How does a small helical protein grip a surface that is partly oily and partly polar? Our target, a DUF4258 domain-containing protein from Rhodospirillaceae, presents helices and strands where hydrophobic side chains lie among threonines, aspartates and backbone groups. Covering the former is favorable, but any polar group stripped of water needs a new partner.

The target sequence: MSRRRRPRPGRHLPPHDAADLAERLDPTLHATLLADGFRLAPTVRPYLRQDGRVTVRLVWRCRAQTGDTVAITATHVVRVEGRAEP

The starting minibinder, 86 residues long: MLNAKSLDKNFQEFEKMLNEIKSKVESGASEKEIEKAVKKLEKKRAKFLKAVKKLEKENPKAKFIVRLGYSINRFLRLRLEQILSQ

This is the structural model for those sequences.
């Protein structure tokens, strides 16, 4: 196997508890959507970018009486070095 | 016409605008610069609310999308107030 000679491309990190991330990154939206009957997917895989930033994509879903699913998506980009990001 | 997909797209655009206003406030931008960004958001929010009301009148079966539209409008007002009261 040849050795790596260039920076790794971005990659998904292990699954994280989505509710914990939603409460840290977007607590007002989380509360609003829960009150409207939305459910947040239980886990999310943050994406570590080549520039060292992490993209977190939160998706809340609700099933309408028609059977259609409505989704609301919020995307957050945070720096790894600032671990306690608002 | 508002639907589940366009609603998610509209919400993502609003969240981006709110984050821009928050960044301006946190970086100490002038009151004039912040006011300009707020007016841009408020104009788009008014257009969105008009679309929600139009959907409510024209499509009685769209109750869930309409309710979510009003909830998003309420969220936008609350989030903006929080940002400006920092």
């Amino acid at each position: 196997m040849s050795r790596r000679r260039r920076p790794r491309p971005g990659r998904h990190l292990p699954p994280h508890d989505a509710a914990d991330l939603a409460e840290r990154l977007d607590p007002t939206l989380h509360a609003t959507l829960l009150a409207d009957g939305f459910r947040l997917a239980p886990t999310v895989r943050p994406y570590l970018r080549q520039d060292g930033r992490v993209t977190v994509r939160l998706v809340w879903r609700c099933r309408a009486q028609t059977g259609d699913t409505v989704a609301i998506t919020a995307t957050h980009v945070v720096r790894v070095e600032g671990r306690a990001e608002p | 016409m508002l639907n589940a997909k366009s609603l998610d797209k509209n919400f993502q655009e609003f969240e981006k605008m709110l984050n821009e206003i928050k960044s301006k406030v946190e970086s100490g931008a002038s009151e004039k610069e912040i006011e300009k960004a707020v007016k841009k958001l408020e104009k788009k929010r008014a257009k969105f609310l008009k679309a929600v009301k139009k959907l409510e009148k024209e499509n009685p079966k769209a109750k869930f999308i309409v309710r979510l539209g009003y909830s998003i409008n309420r969220f936008l007002r609350l989030r903006l107030e929080q940002i400006l009261s920092q």

All structures and binding outcomes here are computational estimates, and none has been measured. Each variant is built on and compared with the template, the best design so far. Mutations always refer to the binder.

Does the L41F, F75Y variant show enhanced predicted affinity over the starting design? Yes, enhanced, and it becomes the template. On helix 3, Y75 keeps the ring's contacts with target T28 and L29 and adds a hydrogen bond to target D26, although binder R79 loses its salt bridge to that aspartate. Position 41, on helix 2, has no lasting target contact before or after. The new hydroxyl is a plausible cause, but we cannot separate the two mutations.

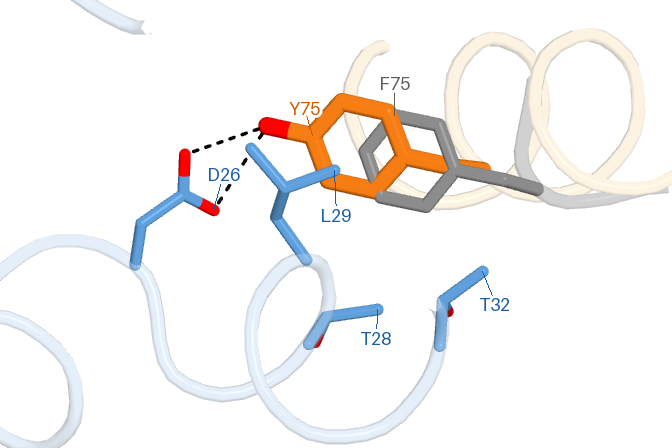
F75Y beside target D26, T28 and L29, with the old side chain gray, the new one orange and target residues blue. Only one of the repeated predictions is pictured each time, with dashes for its possible hydrogen bonds; the description keeps to bonds found in a majority of the models.

What do F64A and I72Y do to the modelled strength of the complex? They weaken it greatly, and no reliable pose emerges. In the template, F64 on helix 3 covers target F38, C62 and V70, a hydrophobic patch that alanine is probably too small to fill. Binder I72 only grazes the target's own I72, and a tyrosine there may add crowding.

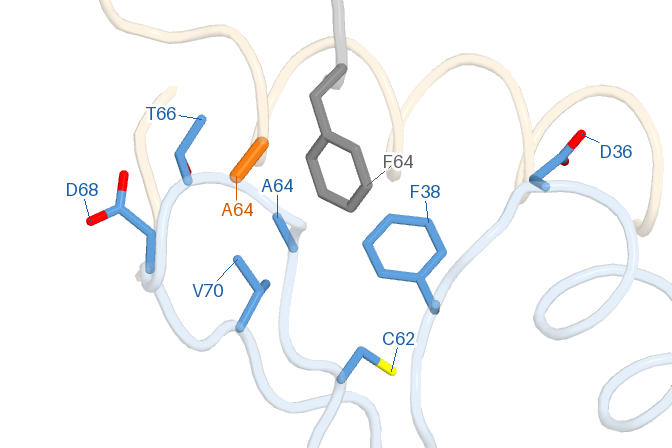
F64A with target F38, C62, A64 and V70.

R67A with Y75E: keep or toss? Toss; predicted binding is far worse, and the binder cannot be placed with confidence. Alanine cannot make R67's hydrogen bond to the backbone of target D36. Glutamate removes the ring from target T28 and L29 and would put a negative charge near target D26. Either could be costly.

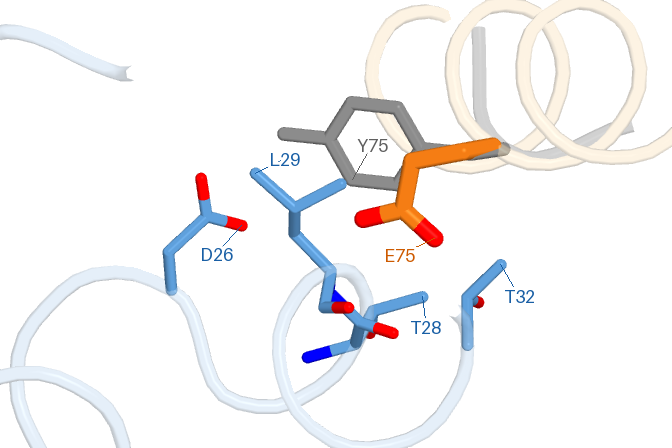
Y75E laid onto the template's pose, near target D26, T28 and L29.

If we introduce D8E and L68F, should we expect the binder to improve? No, expect no meaningful change, so the template stays. L68, on helix 3, touches target F38 and I72, and phenylalanine also reaches target L33, D36 and V70. On helix 1, D8 hydrogen-bonds to the side chain and backbone of target T73, whereas the longer glutamate bonds to the backbone of target A71, and neighboring helix 1 contacts fall away. A gain may be cancelling a loss.

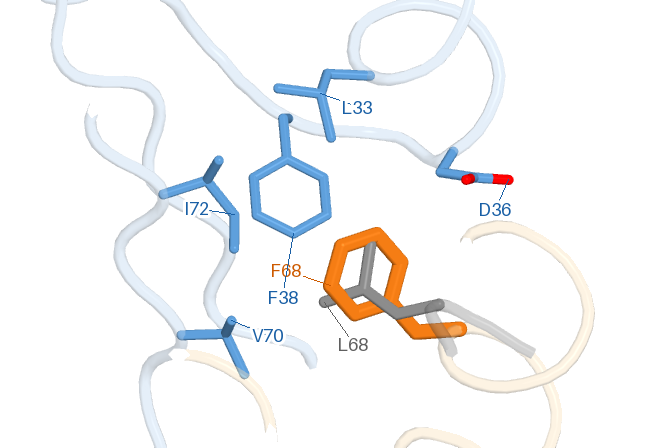
L68F among target L33, D36, F38, V70 and I72.

Is computed affinity enhanced in the Q12M, L68D variant? No, it is sharply diminished, with no trustworthy pose to inspect. Aspartate would bury a charge where leucine meets target F38 and I72, which makes it the likelier culprit. The effect of replacing Q12, which rests against target T73, remains unresolved.

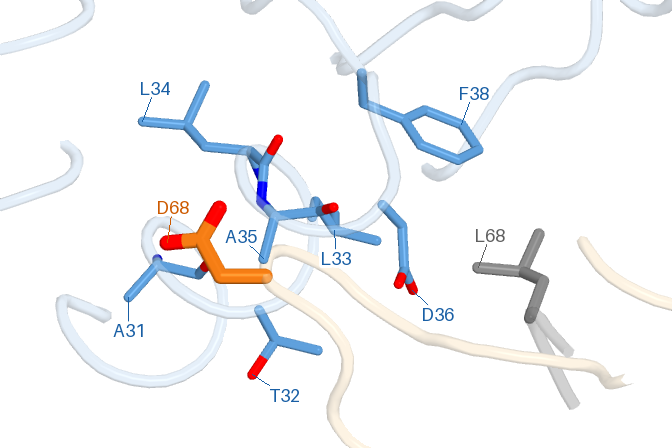
L68D laid onto the template's pose, near target L33, D36 and F38.

What do E15N and F64M do to the predicted strength of the complex? They strengthen it greatly, and both enter the template. E15, on helix 1, sits near the like charge of target D26. Asparagine removes that charge, lies against target A74 and hydrogen-bonds to the backbone of target T75, as binder N19 now does too. Flexible M64 keeps the contacts with target F38, C62 and V70 and also reaches target A64. Both helices may contribute.

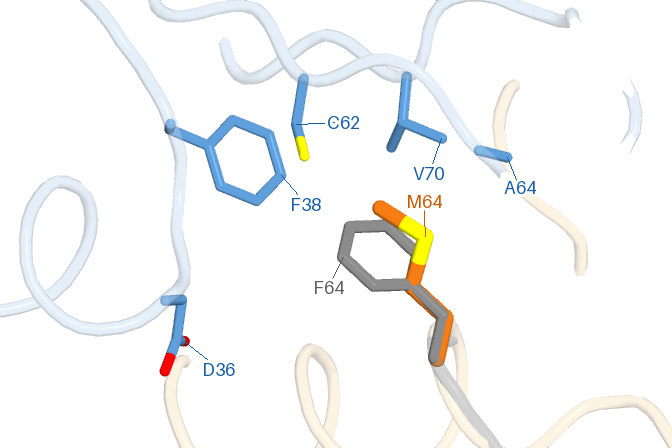
F64M with target F38, C62, A64 and V70.

L7R with L68I: keep or toss, binding-wise? Toss; modelled binding worsens greatly, and the placement becomes uncertain. L7, on helix 1, brushes target I72, so arginine would bring charge to a hydrophobic edge. Isoleucine branches closer to the backbone than L68 and may fit target F38 and I72 less well.

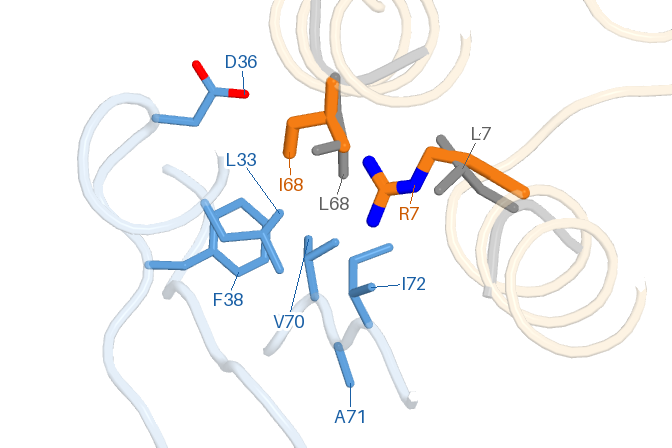
L68I and L7R laid onto the template's pose, near target F38, V70 and I72.

Should we expect D8F and Y75F to improve the binder? No, expect a steep decline, without a dependable pose. Phenylalanine can supply neither D8's hydrogen bonds to target T73 nor Y75's to target D26. Since the starting design docks with F75, suspicion falls more heavily on D8F.

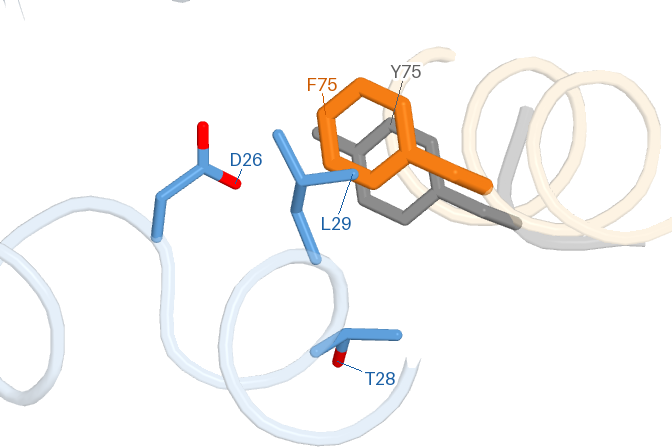
Y75F beside target D26, T28 and L29.

Does the F11L, I72E variant have higher predicted affinity than the template? No, much lower, and no convincing pose is found. F11, on helix 1, spans target L29, I72, T73 and A74, linking the helical and strand parts of the site. Leucine probably covers less of this surface, while glutamate would place a charge near the target's I72.

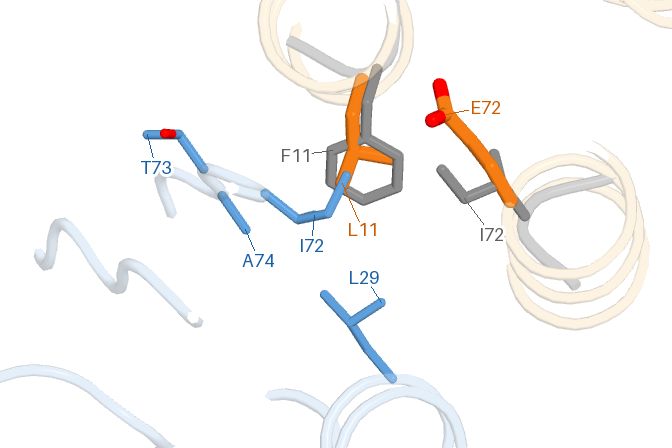
F11L and I72E laid onto the template's pose, near target L29, I72, T73 and A74.

What happens to the computed strength of the complex with F11N and N15H? It drops a long way. N11 gains a hydrogen bond to the backbone of target T73 but gives up the ring's packing. H15 stays against target A74 and trades the backbone bond at target T75 for a bond to target D26, while binder I65 leaves target V70. The new hydrogen bonds apparently do not repay these losses.

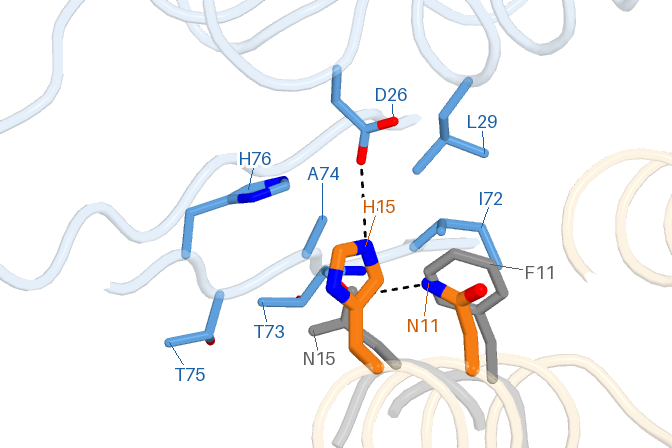
F11N and N15H with target D26, L29, T73, A74 and T75.

E26S with E42L: keep or toss? Keep; predicted binding improves, and both join the template. Neither binder position, 26 on helix 1 or 42 on helix 2, holds a steady contact with the target before or after, so direct contacts do not explain this. Elsewhere, binder R79 regains its salt bridge to target D26. Shedding negative charge might suit a site bearing aspartates, but that is conjecture.

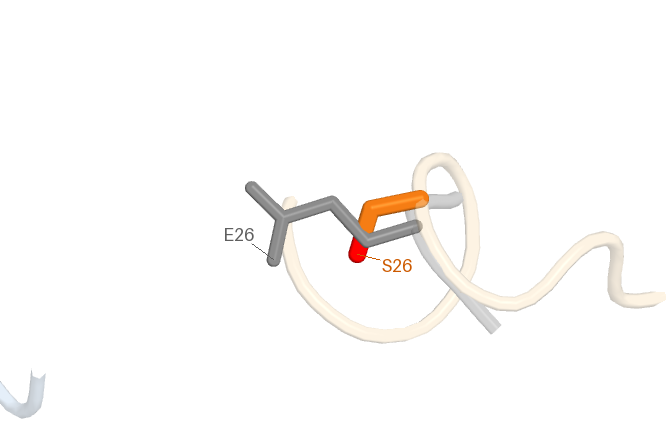
E26S, with no target residue near enough to be drawn.

If we make D8E and K39E, should binding improve? No, expect a large decline. E8 again swaps the hydrogen bonds at target T73 for one to the backbone of target A71, and binder N15 and N19 lose their hold on target T75. Position 39, on helix 2, stays out of regular contact. The longer acid may displace helix 1, though the charge reversal could also matter, and D8E is tolerated alongside L68F in an earlier template.

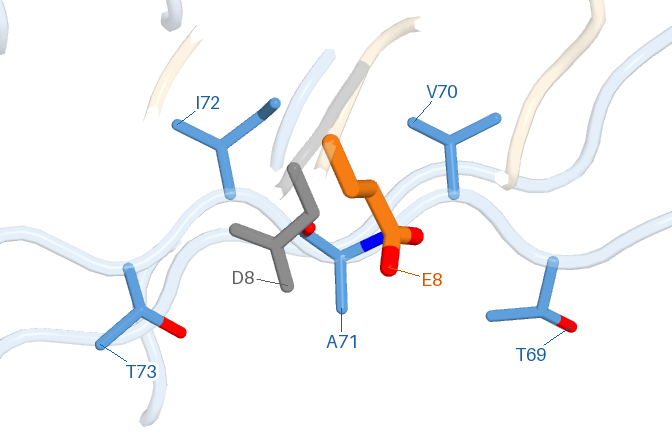
D8E along target V70, A71, I72 and T73.

Does the L68A, Q82L variant show enhanced modelled affinity? No, it is greatly diminished. L68 now touches target D36, F38 and I72, and alanine retains only F38. Near the end of helix 3, leucine replaces Q82's hydrogen bond to target T28 with a glancing contact. The bonds from binder N15 and N19 to target T75 also vanish, suggesting a disturbance across the interface.

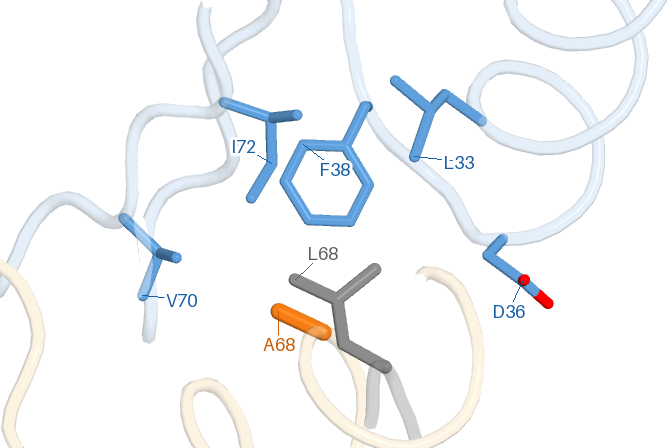
L68A among target D36, F38 and I72.

What do F11W and L68A do to the predicted strength of the complex? Nothing notable, and the template stands. W11 keeps target L29 and I72 and hydrogen-bonds to the backbone of target T73. The pose shifts: binder A68 meets target V70 and I72, binder M64 gains target D68 and T69, and binder A4 and D8 lose packing. The larger ring and the rearrangement may compensate for the small alanine.

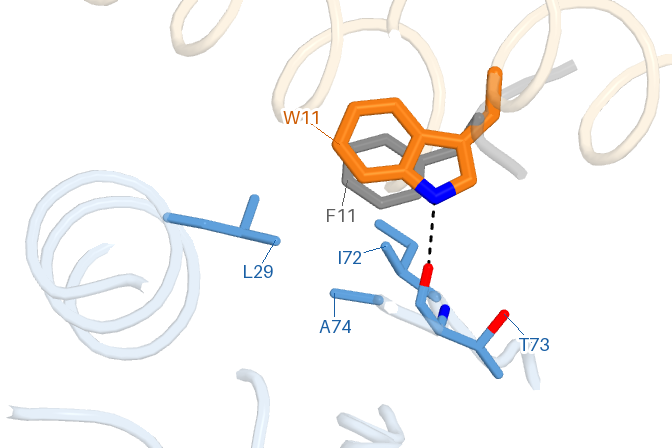
F11W with target L29, I72, T73 and A74.

N15Q with N19S: keep or toss? Toss; computed binding is much worse. Q15 still touches target A74, but neither new residue bonds to the backbone of target T75, and binder F11 and Q12 lose packing along that strand. Both mutations preserve polarity, so reach is probably the issue, with glutamine too long or serine too short.

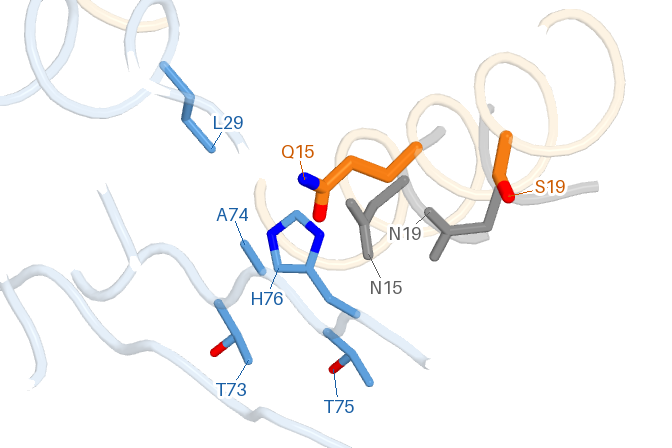
N15Q and N19S along target T73, A74, T75 and H76.

Should we expect improvement from N15S and Y75Q? No, expect a severe decline, with the pose left unresolved. Serine may fall short of the target T75 backbone that N15 reaches. Glutamine can donate a hydrogen bond, but lacks the flat face that Y75 lays against target T28 and L29.

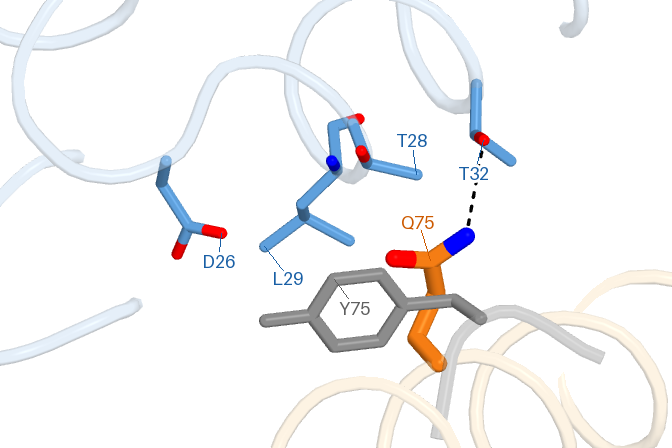
Y75Q beside target D26, T28 and L29.

The best design overall carries E15N, E26S, L41F, E42L, F64M and F75Y. It is predicted to bind far better than the start, with a confidently modelled interface.

Its sequence: MLNAKSLDKNFQEFNKMLNEIKSKVSSGASEKEIEKAVKKFLKKRAKFLKAVKKLEKENPKAKMIVRLGYSINRYLRLRLEQILSQ

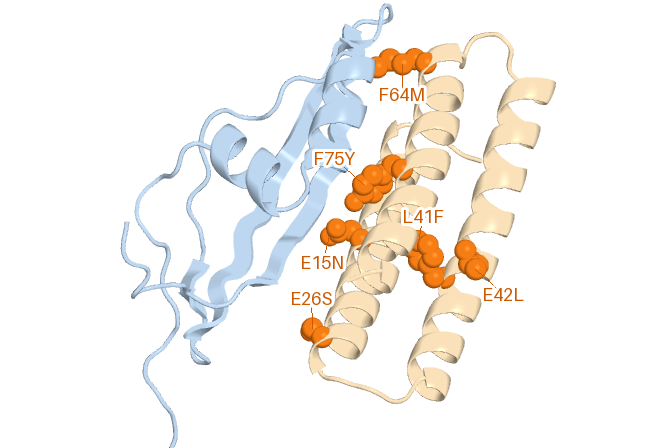
The whole final complex, with the target pale blue, the binder pale orange and side chains that differ from the start as orange spheres.

So what does this target want? Because mutations come in pairs, preferences at single positions are inferences. On binder helix 1, the predictions favor short polar side chains matched to the target strand: aspartate at 8 for target T73, and asparagines at 15 and 19 for the backbone of target T75. Between them, they favor an aromatic ring at 11 over target L29 and I72.

On helix 3, they favor methionine at 64 against target C62, A64 and V70, and leucine or perhaps phenylalanine at 68 against target F38 and I72. Tyrosine at 75 combines packing with a hydrogen bond to target D26. Around these, binder R67 and S71 engage target D36, binder R79 pairs with target D26, and binder Q82 bonds to target T28.

The predictions argue against acids near the target's aspartates, charges on its hydrophobic patch, losing the rings at binder 11 or 75, and changing the reach of the strand-binding residues. Shrinking binder 64 or 68 also looks risky, with alanine at 68 holding level only alongside W11 in a shifted pose.